The target was a HicB family protein from Dyella.

Target sequence: MNLWAVMAVGEGFAHLEGTASFELYGVVSAADAHAALDKAIDLAVQRWPEIAQGREGAGAMIHAEEVNEITMTPGMEVDVVDVSWV

Starting nanobody, numbered sequentially along the chain: DVQLVESGGGLVQPGGSLRLSCAASGFTFSDYTMGWFRQAPGKEREFIGAITSNGFISFYAVSEWGRFTISRDNSKNTLYLQMNSLRPEDTAVYYCAASLKLYAWYSEDYVYWGQGTLVTVSS

Predicted starting complex, target first:
């Protein structure tokens, strides 16, 4: 298992009372880049279920921005992702 | 029997556009995330993007940001790929595929596959 920094962006998602964009970022442990992206999205959905729902006609989309292998540093949180809504 | 049949491939000039279709039969199309992959000569199969079963969310690999759009029509059991600003590097066989996983980012997530349609981008 290697460590991966994952970044993705979403557009057109329901958040609060409107439509918003988000940035997803986290560090996950995974065997490869695709498994890392999959795991990061799953972790984000656990905290923000609206990322898995979308709305008819809103045209929600997610773009993977980065999936980069990294090395462990002291104090790093692994298998934790955060979502910043904008 | 499950079938996925791609169509709409062909020869197109650089900078052009092309719309691929994938007709599905033999399974409940609306239960599946549907994805597009491609394989250029001498290269590994590459994920392009996919769209969730209800069609509300599309998701894309890093390399194709902004030029390609995936849509589906569940009433017609059809998946679409709109490709714009085509480049010679987009020359490949394009495959559609189906997965029961909501977010299916790589080929091992996909259980049904089409035979492919050739897209050639050349002047």
């Amino acid at each position: 298992m290697n460590l991966w920094a994952v970044m993705a962006v979403g557009e057109g998602f329901a958040h609060l009372e409107g439509t918003a964009s988000f940035e997803l970022y986290g560090v996950v442990s995974a065997a490869d880049a695709h498994a890392a992206l999959d795991k990061a999205i799953d972790l984000a959905v656990q905290r923000w279920p609206e990322i898995a729902q979308g709305r008819e006609g809103a045209g929600a989309m997610i773009h993977a921005e980065e999936v980069n292998e990294i090395t462990m540093t002291p104090g790093m949180e692994v298998d934790v992702v955060d979502v910043s809504w904008v | 029997d499950v079938q996925l049949v791609e169509s709409g491939g062909g020869l197109v000039q650089p900078g052009g556009s092309l719309r691929l279709s994938c007709a599905a039969s033999g399974f409940t199309f609306s239960d599946y995330t549907m994805g597009w992959f491609r394989q250029a000569p001498g290269k590994e199969r590459e994920f392009i993007g996919a769209i969730t079963s209800n069609g509300f969310i599309s998701f894309y690999a890093v390399s194709e940001w902004g030029r390609f759009t995936i849509s589906r029509d569940n009433s017609k059991n059809t998946l679409y790929l709109q490709m714009n600003s085509l480049r010679p590097e987009d020359t490949a066989v394009y495959y559609c595929a189906a997965s029961l996983k909501l977010y299916a980012w790589y080929s091992e997530d996909y259980v049904y596959w089409g035979q492919g349609t050739l897209v050639t981008v050349s002047s």

All structures and binding effects were computed rather than measured, and they may be mistaken.

According to the prediction, Y103F made the binder better at holding the target. In the binder's CDR3 loop, Y103 had rested against target I41 and I62 and formed a hydrogen bond to the backbone of target I51. Phenylalanine gave up that bond, kept the packing and added target A52, although binder W105 lost contact with target D38 and I41. This largely nonpolar site probably suited a ring with no hydroxyl to bury. The mutant became the parent sequence.

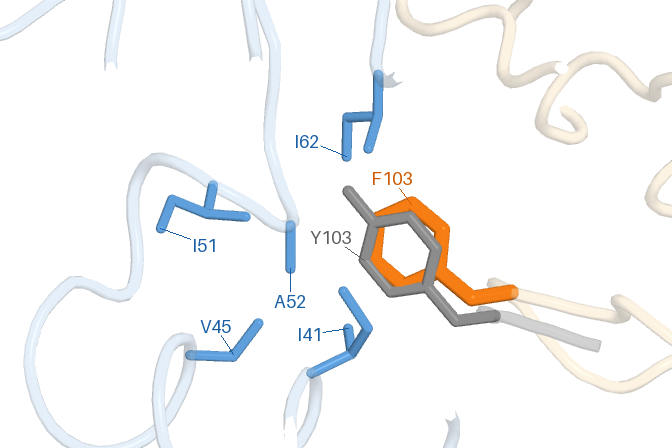
Y103F among target I41, V45, I51, A52 and I62, with the old side chain in gray, the new one in orange and target residues in blue. In every panel, a dashed line is a polar contact in that particular model; the discussion ignores those that don't recur across predictions.

Y106Q was predicted to make the binder stick to the target more tightly. The CDR3 tyrosine had touched target H34 and hydrogen-bonded to the backbone of A33. Glutamine lay along H34, A35 and D38 of a target helix and formed a hydrogen bond to D38, a natural partner for its amide. Binder K101 also gained a salt bridge to target D42, and binder F103 reached target V45 and I51, suggesting that the whole loop sat more closely. This replacement was carried forward.

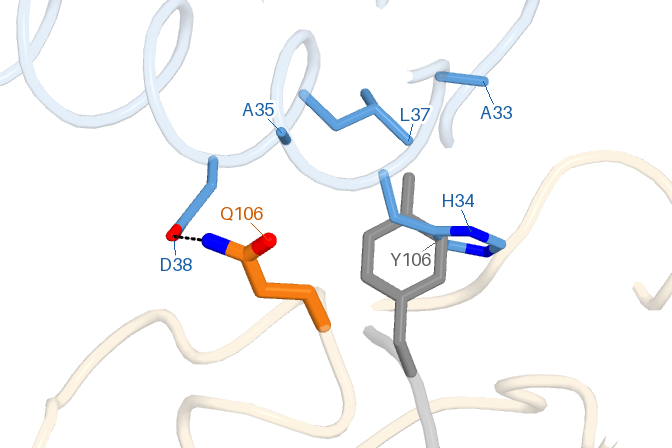
Y106Q beside target A33, H34, A35, L37 and D38.

The double replacement F59L/K101N sharply diminished the computed affinity. In the parent sequence, F59 of CDR2 leaned on target I62, while K101 of CDR3 formed salt bridges with target D38 and D42. The mutant could not be placed reliably on the target. Loss of the ring, the positive charge or both could have been responsible, and neither replacement was kept.

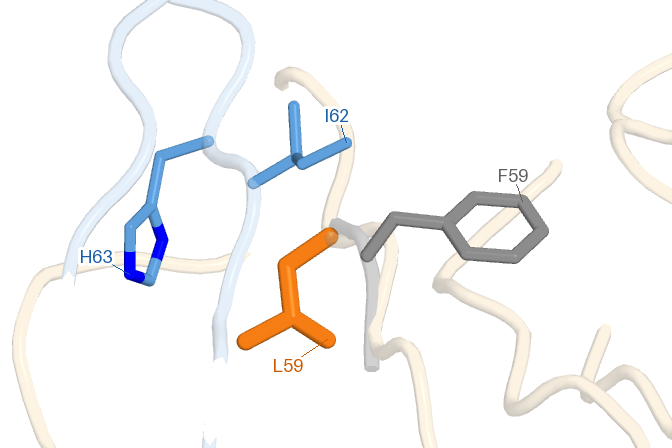
F59L superimposed on the parent's pose, near target I62 and H63.

With F56Y, predicted binding held steady relative to the parent sequence. Either ring at this CDR2 position lay against target loop residues G54, R55 and E56, and the main-chain hydrogen bond to target A60 persisted. The added hydroxyl apparently found no partner and caused no obstruction. F56 was retained.

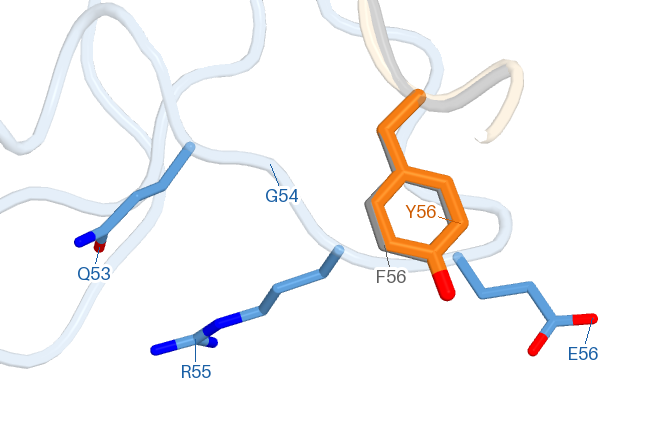
F56Y next to target Q53, G54, R55 and E56.

The F59Y mutant looked like a step backward in the prediction. Tyrosine contacted target I62 just as phenylalanine had, so the local packing did not explain the decline. The differences lay in CDR3, where binder K101 lost its salt bridge to target D42, binder W105 left target I62, and binder Q106 no longer packed against target D38. The hydroxyl may have shifted how the binder sat, and the mutant was set aside.

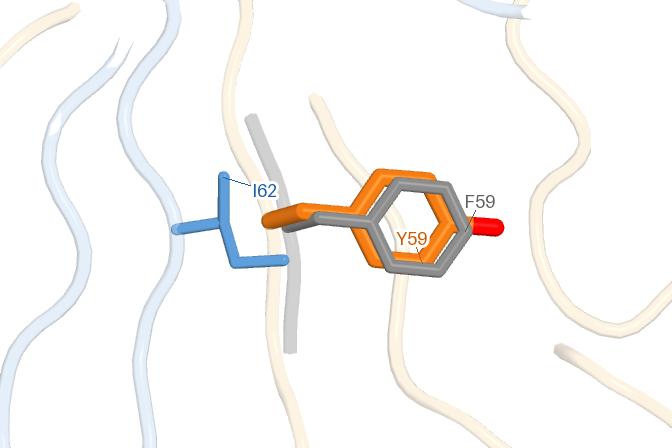
F59Y alongside target I62.

The model suggested that W105F severely hindered recognition of the target. This CDR3 tryptophan had spanned L37, D38 and I41 on a target helix and I62 and A64 on a target strand. No dependable arrangement of the complex emerged with phenylalanine, whose smaller ring was probably unable to fill the space between helix and strand. The parent sequence was unchanged.

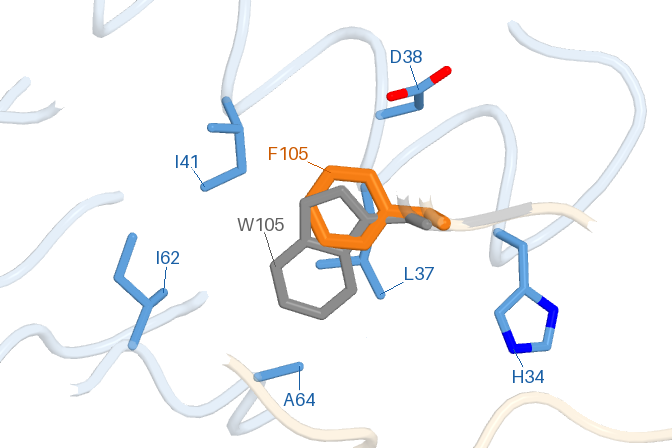
W105F overlaid on the parent's pose, with target H34, L37, D38, I41, I62 and A64.

W105H was predicted to make the binder much worse at holding the target. Histidine stayed against target L37, D38 and I41 and made side-chain and backbone hydrogen bonds to D38. However, it did not reach target I62 or A64, and binder F103 lost contact with target I51. Polar bonds to the helix seemed a poor substitute for a broad ring that also covered the strand, and W105 was kept.

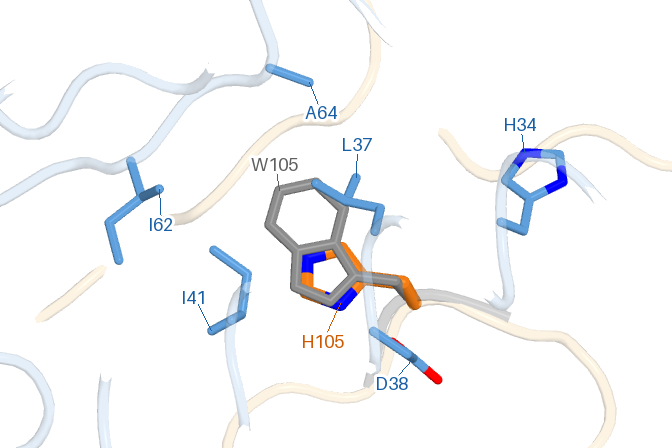
W105H among target H34, L37, D38, I41, I62 and A64.

With F56L, the binder was expected to stick to the target far less tightly. Phenylalanine had covered target G54, R55 and E56 while its backbone bonded to target A60, but the leucine mutant yielded no trustworthy complex to compare. A shorter, branched side chain may have covered this target loop less effectively. The replacement was discarded.

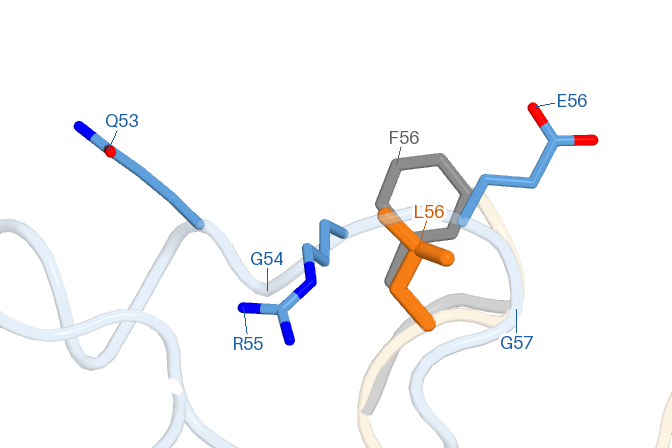
F56L placed on the parent's pose, beside the target loop from Q53 to G57.

I57T seemed to leave the predicted affinity intact. In CDR2, isoleucine had contacted target F13, A52, G54, A60 and I62, of which threonine retained only F13 and A60. Threonine is smaller and more polar but branches at the same carbon, which may have preserved enough of the fit. The contacts did not explain why the lost packing cost so little, and I57 stayed in the parent sequence.

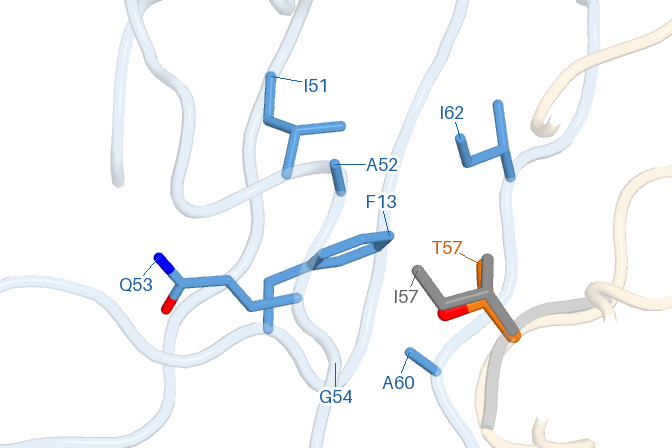
I57T surrounded by target residues including F13, A52, G54, A60 and I62.

For D109R, modelled binding remained about level with the parent sequence. The CDR3 aspartate had sat near the like charge of target D38, whereas arginine formed salt bridges with target D38 and D42. Binder W105 gained contact with target H34, and binder Q106 gained a backbone hydrogen bond to target D38. However, binder K101 lost its own bridges to the same acids, and binder F103 left target I51. One positive residue appeared simply to have displaced another, and the mutant was not adopted.

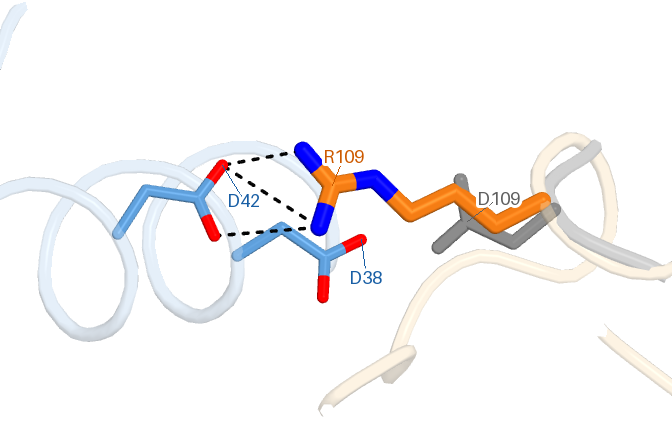
D109R near target D38 and D42.

The reversion F103Y looked like a large setback for predicted binding. Phenylalanine had been nestled among target I41, V45, I51, A52 and I62, and with tyrosine the binder's position became uncertain. This agreed with the earlier comparison at this site, and suggested that the hydroxyl was costly among these hydrophobic side chains. F103 was retained.

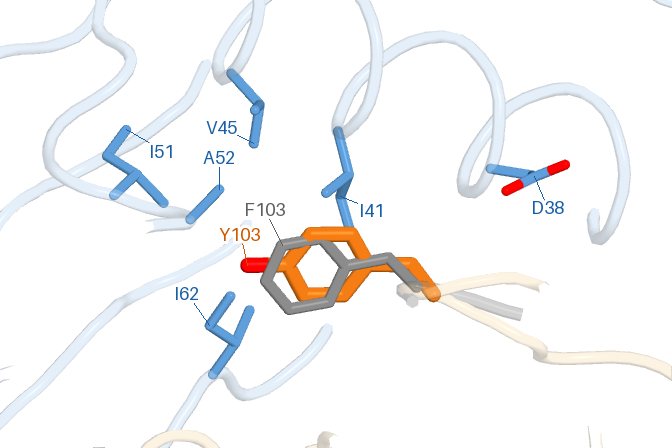
F103Y with target D38, I41, V45, I51, A52 and I62.

Modelling indicated that F59V greatly impaired recognition of the target. The replacement removed the ring that lay on target I62, and no reliable bound structure was obtained. Valine may have been too short to maintain that packing. Since tyrosine had also fared worse, the position appeared to favor a side chain that was both large and nonpolar, and F59 was kept.

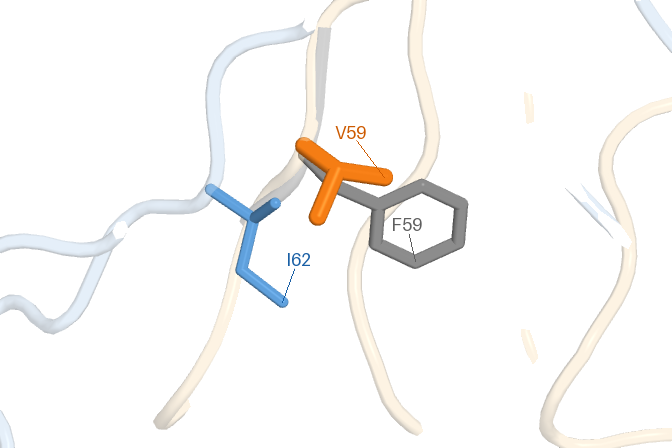
F59V superimposed on the parent's pose, next to target I62.

By the prediction, W105Q left the binder far less able to hold the target. The mutant had no well-defined placement, so its contacts could not be read. A flexible, polar glutamine presumably could not reproduce the flat surface that tryptophan presented to target L37, D38, I41, I62 and A64. The parent sequence again stood.

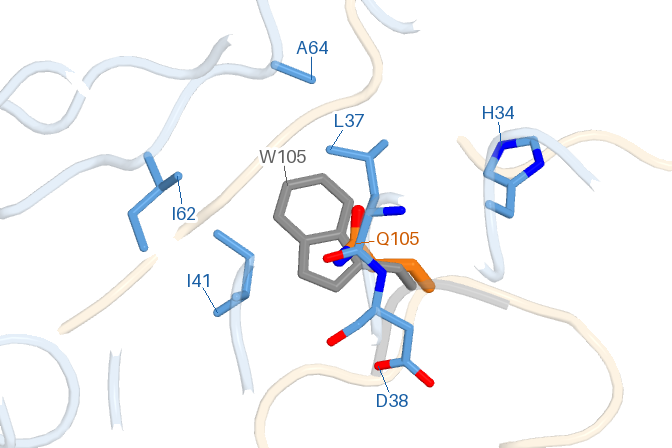
W105Q overlaid on the parent's pose, among target H34, L37, D38, I41, I62 and A64.

I57L was computed to loosen the binder's grip on the target greatly. Isoleucine had fitted among target F13, A52, G54, A60 and I62, while leucine gave no credible complex. Because these side chains share the same size and similar hydrophobicity, the position of the branch probably mattered. The replacement was not carried forward.

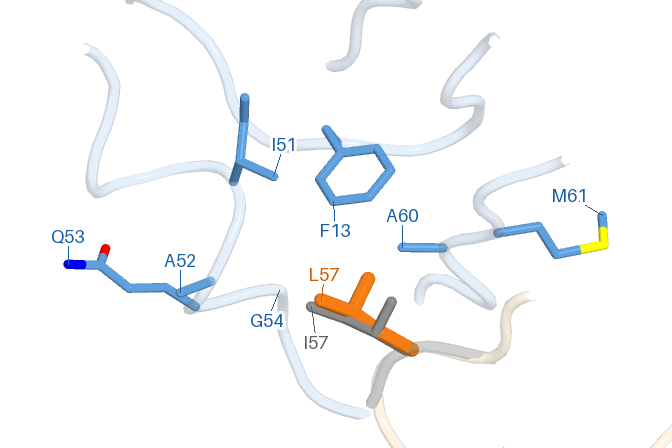
I57L placed on the parent's pose, near target residues including F13, A52, G54, A60 and M61.

Together, F56R/D109N appeared to enhance the modelled affinity. Binder R56 gave up the ring's packing against target G54 and E56, but kept contact with target R55 and the main-chain bond to A60, and added a hydrogen bond to the backbone of target Q53. Binder N109 only grazed target D38 and no longer placed a negative charge beside it. Binder F103 lost contact with target I51. The new hydrogen bond, the relief of repulsion or both could have produced the gain, as neither replacement was tested alone. The double mutant became the parent sequence.

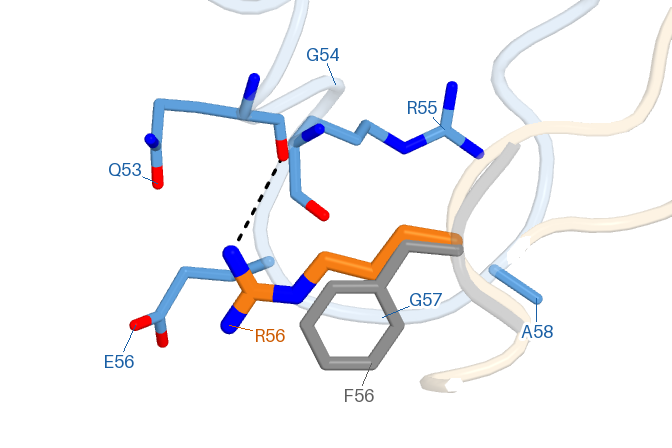
F56R beside the target loop from Q53 to A58.

With R56L, predicted binding deteriorated relative to the new parent sequence. Leucine touched target G54 and E56 and preserved the main-chain bond to A60, but lost the bond to target Q53 and the packing on R55. New contacts from binder I57 to target Q53 and from binder F103 to target I51 did not compensate. Phenylalanine, tyrosine and arginine had all reached target R55, which may explain their advantage over leucine. R56 was retained.

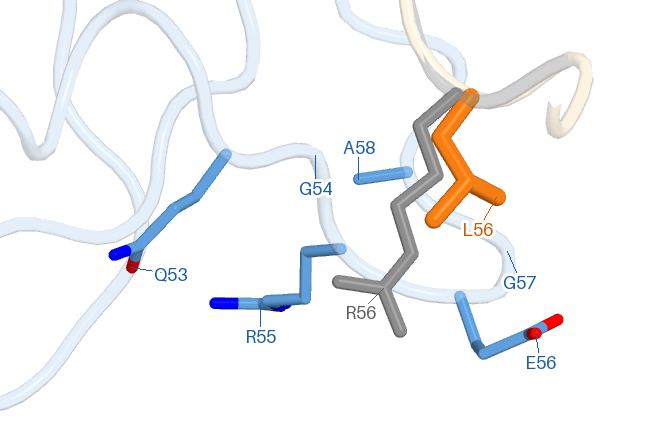
R56L alongside target Q53, G54, R55, E56, G57 and A58.

The I57T mutant, now made in the parent sequence carrying R56 and N109, looked like a major step backward in the model. Threonine kept target A60 and I62 but lost F13, A52 and G54, while binder R56 gained contact with target E56. When the same replacement had been tolerated earlier, it had preserved contact with target F13. That difference may have mattered, and the effect of threonine evidently depended on the surrounding sequence. I57 was kept.

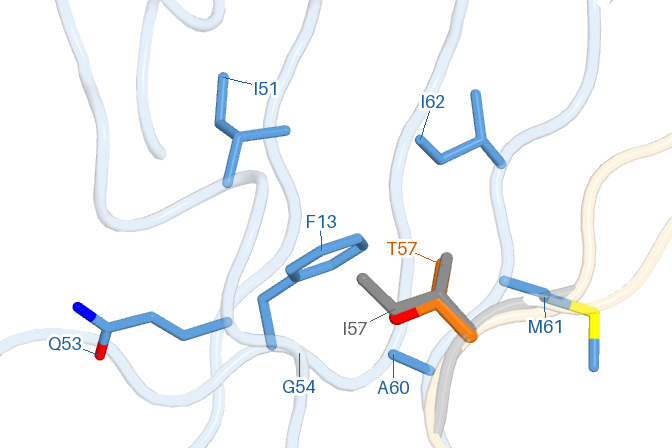
I57T among target residues including F13, G54, A60, M61 and I62.

The best design overall carried F56R/Y103F/Y106Q/D109N. It was predicted to bind far better than the starting nanobody, and its interface was modelled with confidence.

Final sequence: DVQLVESGGGLVQPGGSLRLSCAASGFTFSDYTMGWFRQAPGKEREFIGAITSNGRISFYAVSEWGRFTISRDNSKNTLYLQMNSLRPEDTAVYYCAASLKLFAWQSENYVYWGQGTLVTVSS

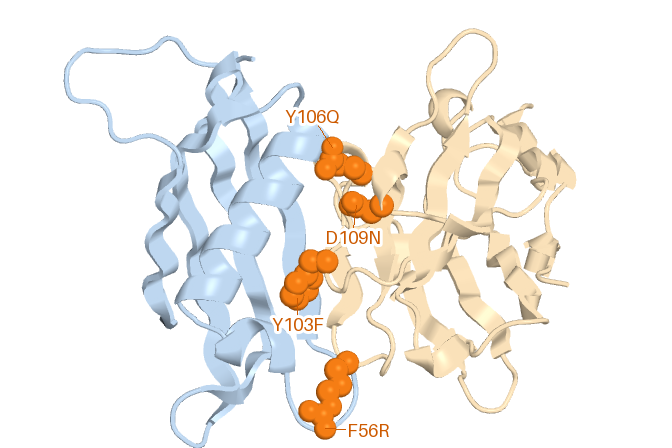
The whole final complex, with the target in pale blue, the binder in pale orange and the side chains that differ from the start as orange spheres.

Taken together, the predictions favored a binder that paired with the target's strand and covered the neighboring helix with CDR3. Binder R56, S58 and Y60 made main-chain hydrogen bonds along target A60, I62 and A64. Beside this pairing, isoleucine was the dependable choice at binder position 57, and phenylalanine fared best at 59. Binder position 56 suited a long or aromatic side chain able to lie against target R55. In CDR3, the predictions favored phenylalanine at 103 for the hydrophobic site around target I41, V45, A52 and I62, and tryptophan at 105 to bridge helix and strand. Target D38 and D42 were met by a positive charge at binder position 101, with glutamine at 106 bonding to D38 and a neutral residue at 109, although the separate contributions of K101 and N109 were not established.

The predictions argued against a hydroxyl on the ring at binder position 59 or 103, a smaller side chain at 59 or 105, and leucine at 56 or 57. Threonine at 57 was unreliable, and an extra positive charge at 109 brought no net benefit, apparently because it competed for acids that binder K101 already engaged.